Editing a nanobody against an Imm33 domain protein

A phenylalanine, set in a strand among consecutive ring-bearing residues, marked the site on the target, an immunity protein Imm33 domain-containing protein from Pseudomonadota. The binder was a nanobody. All structures and binding outcomes described here came from model predictions, not from measurements.

Target sequence: MLNPKIFSLPEEELPVKDVPQGYAIVSDQVAKEGMPIRFLYREEPDAAFPPDSGWRMFSGFEDDDYADNADNFHFYSLQRMANYQPAIAKLLHSPTGSVFEQDLHQPDFVAVSDWEIPQE

Starting nanobody: QVQLQESGGGSVQPGGSLTLSCAASGYTSNSGFMGWFRQAPGKENEGVAAILTGNGETTYADSVKGRFTISRDNAKDTVYLRMNSLKPEDTAIYYCASVQLGGNPLSLTDYWGQGTQVTVSS

In silico complex, binder last:
Amino acid sequence: MLNPKIFSLPEEELPVKDVPQGYAIVSDQVAKEGMPIRFLYREEPDAAFPPDSGWRMFSGFEDDDYADNADNFHFYSLQRMANYQPAIAKLLHSPTGSVFEQDLHQPDFVAVSDWEIPQE
Amino acid sequence: QVQLQESGGGSVQPGGSLTLSCAASGYTSNSGFMGWFRQAPGKENEGVAAILTGNGETTYADSVKGRFTISRDNAKDTVYLRMNSLKPEDTAIYYCASVQLGGNPLSLTDYWGQGTQVTVSS
Repeated sequence: MLNPKIFSLPEEELPVKDVPQGYAIVSDQVAKEGMPIRFLYREEPDAAFPPDSGWRMFSGFEDDDYADNADNFHFYSLQRMANYQPAIAKLLHSPTGSVFEQDLHQPDFVAVSDWEIPQE
Repeated sequence: QVQLQESGGGSVQPGGSLTLSCAASGYTSNSGFMGWFRQAPGKENEGVAAILTGNGETTYADSVKGRFTISRDNAKDTVYLRMNSLKPEDTAIYYCASVQLGGNPLSLTDYWGQGTQVTVSS
């Protein structure tokens, strides 16, 4: 179940607290259009910004043109995203290099082994 | 490309206040971070405070919580660090940084200012 009202709450009022610290890059299709996260991966965090968790979160419907526009993506705390979509909370403890997807017809996330995290 | 210019550094007595400014020129994005890092003599560079450019959320190092405040002007091209209750341990060169998203592949680009000295001594 998604809880989009979470985006209007102050961080300290978010009910789920057992989440790693840090920020994720999140597609606006998720955070602003209210679509569920269906694809997420953890790359090496940016060394120049220690709060970056390395998590990148997508609806799964971002085409190449959408993904090419950085204005379509924003940072949100891991705590906020786990409150938005509780199903990802346990995944957020996974190490750098982890890739997960949710099938459109299945509620569970599965680890993905046939996709490579983009290199800079 | 983005260029960052710090100002507002100087010397103050313990307990004093300073406000640092960081003016960004060139392209600035609403999909990134701006913030402050500092490097004291003989120490590693440490993050001090950051503000998300998209939603204005802020984060602080534990050592400065309650004393420092980061903010951004309405034009979104200048970030401020208001430093209150300054201690000798806050003595450092303070660097402004901007971390901005690129696209395809999604990546981060870091921009740094030249630094401004803050000295807290009696």

That phenylalanine was target F75, flanked by F73, H74 and Y76. Numbering ran sequentially along each chain, without an antibody scheme. Each variant was made from, and compared with, the working design, meaning the best so far. At the outset, the model could not place the nanobody reliably on the target.

The first variant carried L108Y in CDR3, the nanobody's third binding loop, where the leucine had no assignable contacts. The edit was predicted to be neutral and was not kept. An aromatic ring here left the placement uncertain.

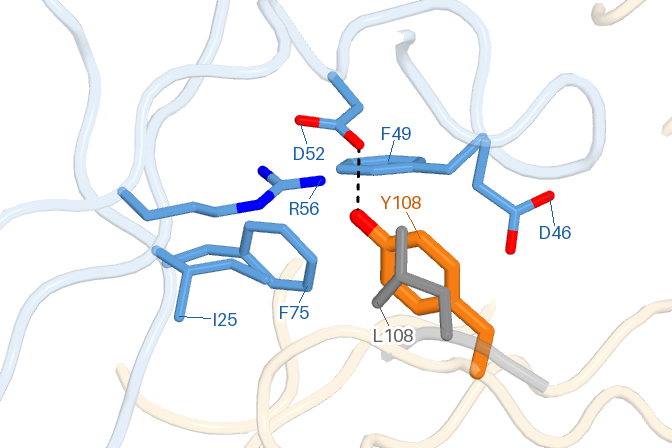
L108Y is shown with the old side chain in gray, the new one in orange, and target residues including I25, F49 and F75 in blue. Throughout, dashed lines are the polar contacts of just the one model drawn; the description keeps to bonds found in a majority of the models.

G102P replaced a CDR3 glycine, also without known partners. This variant scored below the working design and was dropped. Proline may have restricted the loop unhelpfully, but there was still no dependable pose to examine.

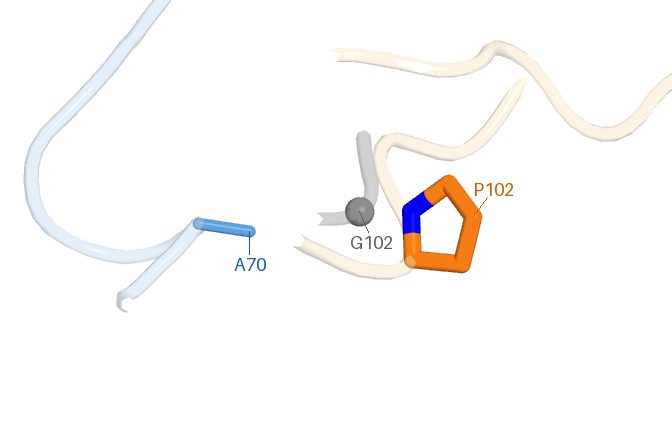
G102P is shown with target A70.

N104G removed an amide side chain from the same unplaced loop. The calculation was indifferent, and the asparagine stayed. Any added flexibility did not settle the nanobody on the target.

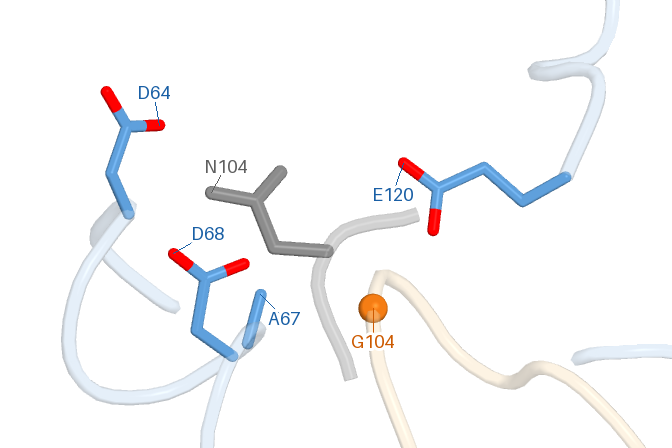
N104G is shown with target D64, A67, D68 and E120.

L101R exchanged another CDR3 leucine, its contacts likewise undefined, for a long, positively charged side chain. The variant scored about level with the working design and was set aside. No reliable interface emerged, despite the acidic residues around the site.

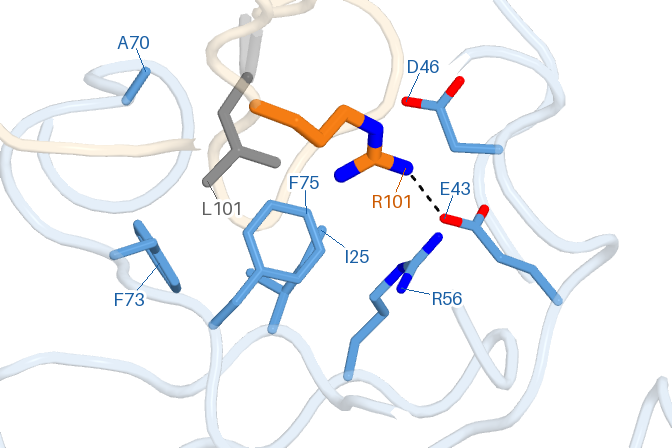
L101R is shown with target residues including I25, E43, D46 and F75.

L101I replaced that same leucine with its isomer. The edit was predicted to be beneficial and entered the working design. The nanobody now took a defined position, with I101 nestled against target I25, F73, H74 and F75. Since neither leucine nor arginine had achieved this, shape probably mattered alongside hydrophobicity: isoleucine branches closer to the backbone, which may have steadied the loop against this patch.

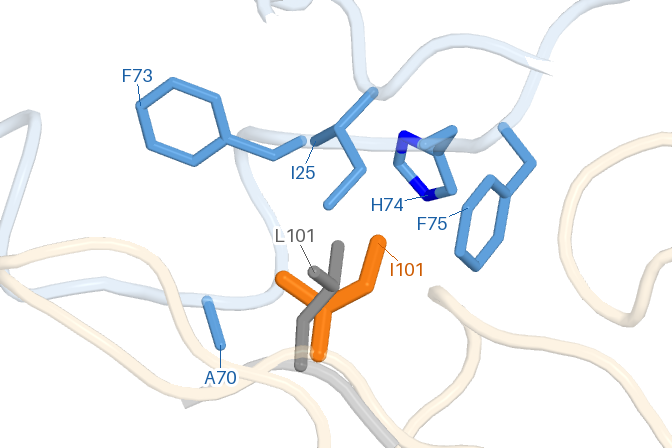
L101I is shown with target I25, A70, F73, H74 and F75.

The next variant combined G32S and F33H in CDR1 with L52I in CDR2. Binder G32 had grazed target F75, F33 had rested on Y23, F49 and F75, and L52 had lain against Y23 and F75. The combination was disfavored by the calculation and discarded. The defined pose disappeared. A more polar histidine may have suited the aromatic cluster poorly, although that edit was never tested alone.

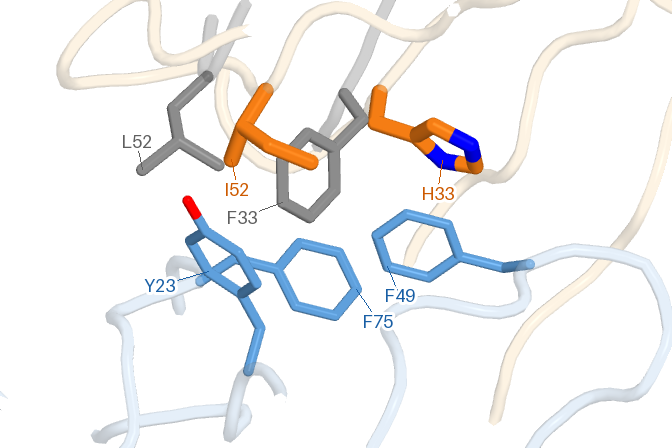
L52I and F33H are shown with target Y23, F49 and F75.

L52F and T59I in CDR2 came with G103L in CDR3. Binder L52 had contacted target Y23 and F75, while T59 had only brushed Y23, and G103 had skimmed A67, D68 and A70. Expected to be a weaker binder, this variant was not kept. F52 added target F49, I59 lay against Y23, F49 and P51, and L103 grazed A67. The backbone of binder N30 gained a hydrogen bond to target D71, but binder F33 lost Y23 and F75, and S31 lost its packing against H74. The extra bulk may have displaced useful contacts.

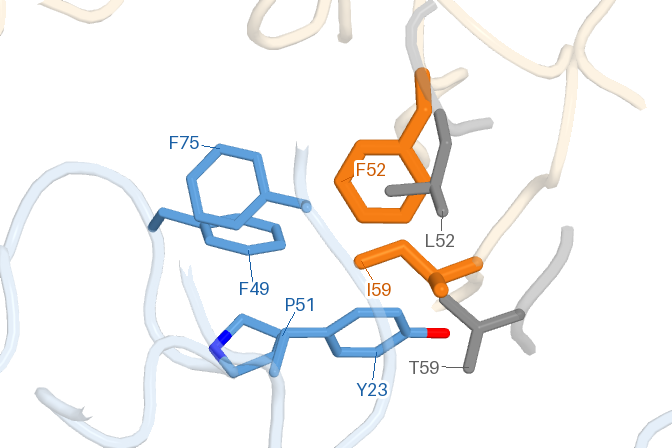
L52F and T59I are shown with target Y23, F49, P51 and F75.

S107K lengthened a CDR3 residue that had no consistent target partner. It scored below the working design, so serine remained. The lysine lay against target E120 without forming a salt bridge, a contact that did not explain the decline.

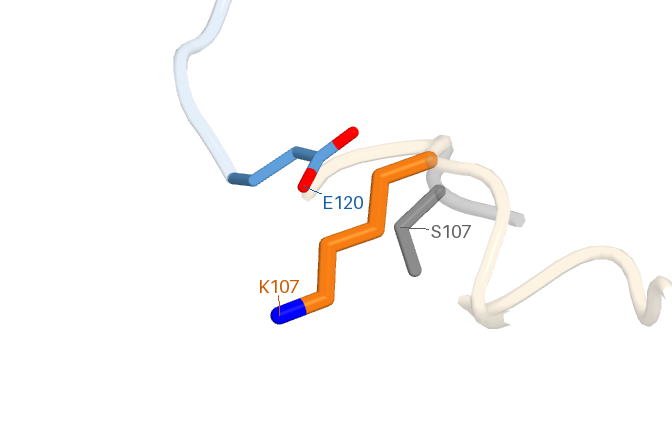
S107K is shown with target E120.

T53I in CDR2 accompanied N104S and L106G in CDR3. Binder T53 had made no lasting contact. N104 had rested against target A67 and D68, with a backbone-to-backbone hydrogen bond to A67 and another hydrogen bond to D68, and L106 had covered I25, R56, F58 and F73. The set was predicted to be deleterious and was rejected. The model could no longer place the nanobody. Stripping the leucine from a largely hydrophobic patch was a plausible cause, though the other edits could have contributed.

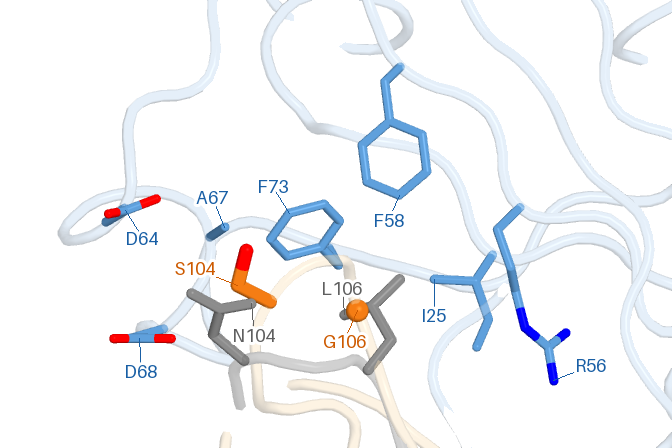
L106G and N104S are shown with target residues including I25, F58, D68 and F73.

L52I was then tried alone, at the CDR2 leucine lying against target Y23 and F75. It was predicted to be neutral, and the working design stood. Isoleucine kept both partners and added F49. Binder F33 gained target A48 but lost Y23, T59 gained P51, and S31 and V99 lost their packing against H74 and F49, respectively. These shifts may have roughly cancelled.

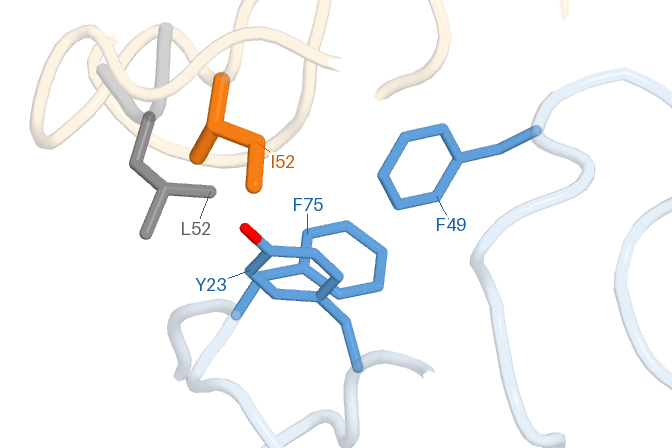
L52I is shown with target Y23, F49 and F75.

Another variant joined N30D in CDR1, G54H in CDR2 and S107K in CDR3. Binder N30 had lightly touched target D71 and H74, G54 had grazed H74, and S107 had lacked a regular partner. By the model, this variant was more likely to bind, and it became the working design. D30 hydrogen-bonded to target H74, while H54 settled against H74 and Y76 and hydrogen-bonded to the F75 backbone. K107 again met E120, and binder S29 bonded to target D71. Binder P105 and L108 lost target P118 and I25, respectively, and binder D110 no longer sat near the like-charged target D46. Because S107K alone had been disfavored, the new contacts along the aromatic strand were the likelier source of the gain, though D30 and H54 could not be judged separately.

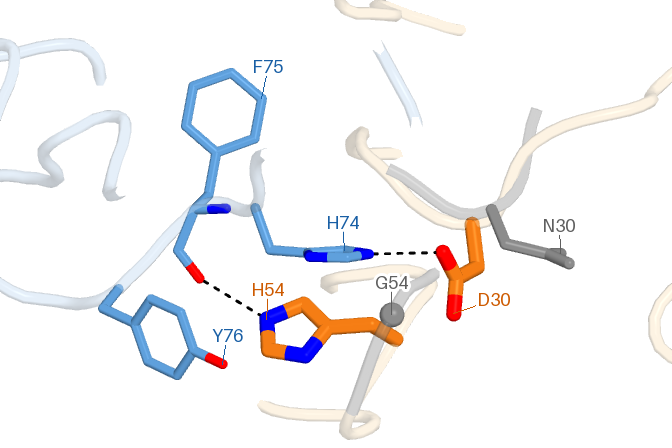
G54H and N30D are shown with target H74, F75 and Y76.

S31T, L52P and G103A also spanned all three loops. Binder S31 had brushed target A70, F73, H74 and F75, L52 had leaned on Y23 and F75, and G103 had just reached D68. The variant scored far below the working design and was dropped. T31 pressed against D71 and H74, A103 still grazed D68, and P52 kept only Y23, although binder H54 gained packing with F75. Binder S29 lost its bond to D71, and binder E57 now bonded to Y23 through its backbone and lay against target R80. Proline may have distorted CDR2, but its effect was not isolated.

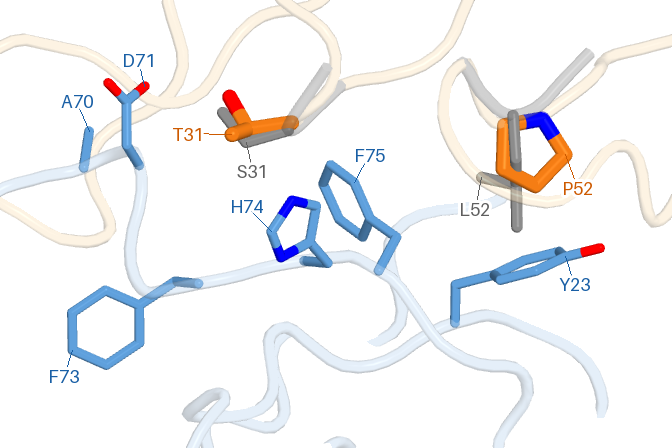
S31T and L52P are shown with target residues including Y23, D71, H74 and F75.

T28I in CDR1 and P105S in CDR3 were combined with L52I. Neither T28 nor P105 had a stable target contact, whereas L52 still met Y23 and F75. The calculation favored this variant, and all three edits were carried forward. I28 stayed clear of the target, I52 kept the leucine's partners, and S105 reached target P118. Binder S31 and K107 gained hydrogen bonds to the backbones of target F73 and P118, respectively, while S29 lost its bond to D71. Removing the proline may have let CDR3 approach the target's tail, though no single edit could be credited.

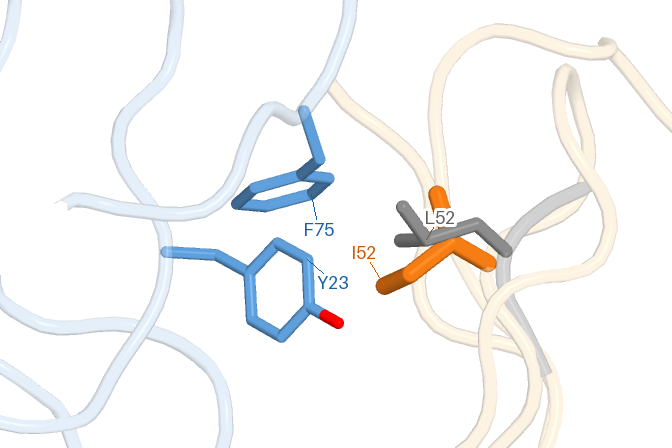
L52I is shown with target Y23 and F75.

G56D put a negative charge at a CDR2 position with no persistent target contact. The variant was expected to be a stronger binder and became the working design. The aspartate found no partner either, but binder T59 now rested on target Y23. An indirect effect on loop shape was possible, although the contacts offered little explanation.

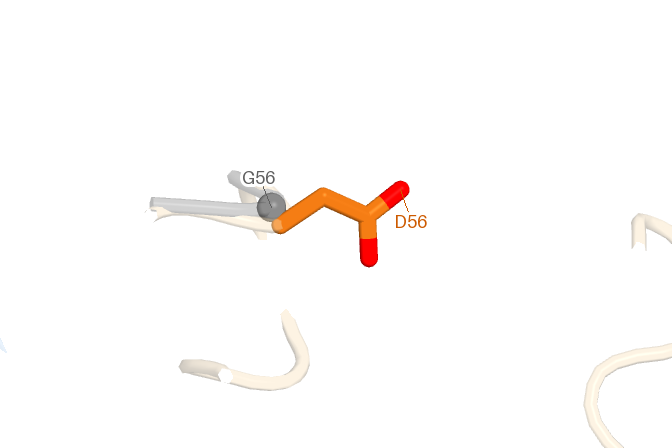
G56D is shown with no target residue close enough to be drawn.

E57R reversed a charge in CDR2. The glutamate had formed a salt bridge with target R80 and a hydrogen bond to Y23, while sitting near the like-charged E11. The edit was predicted to be strongly deleterious and was not kept. Arginine hydrogen-bonded to the backbones of target F7 and L9 but lay against R80, and binder S105 lost P118. Turning a salt bridge into a repulsion, and losing the bond to Y23, probably outweighed the new bonds.

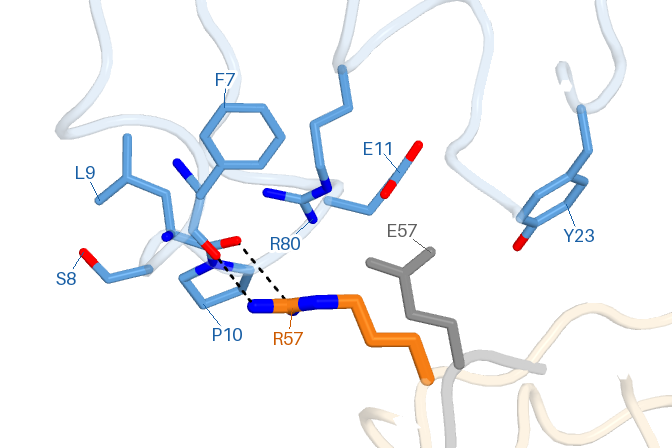
E57R is shown with target residues including F7, L9, E11, Y23 and R80.

The best design overall carried T28I, N30D, L52I, G54H, G56D, L101I, P105S and S107K. It scored far above the starting nanobody, and its interface was confidently predicted.

Final nanobody: QVQLQESGGGSVQPGGSLTLSCAASGYISDSGFMGWFRQAPGKENEGVAAIITHNDETTYADSVKGRFTISRDNAKDTVYLRMNSLKPEDTAIYYCASVQIGGNSLKLTDYWGQGTQVTVSS

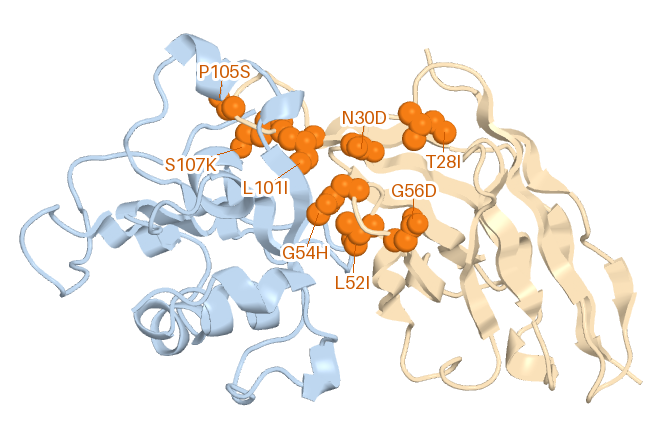
The final complex is shown with the target in pale blue, the binder in pale orange, and side chains that differ from the start as orange spheres.

Taken together, the predictions favored a binder that covered target F75 and its neighbors with well-fitted hydrophobic side chains. The clearest case was the branched isoleucine at binder position 101. It was joined by L106 against target I25, F58 and F73, leucine or isoleucine at 52 against Y23 and F75, and F33 and L108 against F75. Binder F33, V99 and D110, with framework F37 and W112, surrounded target F49.

Around that core, the predictions favored an acidic residue at binder position 57, facing target R80, and aspartate at 56. The favored design also anchored S31, H54 and K107 to the target backbone by hydrogen bonds, and K107 formed a salt bridge with target E43, although that lysine was accepted only alongside other edits. The calculation argued against arginine at 57 and proline at 102. Less certainly, because they came in combinations, it also argued against proline at 52, histidine at 33, glycine at 106, and added bulk at 52, 59 and 103 together.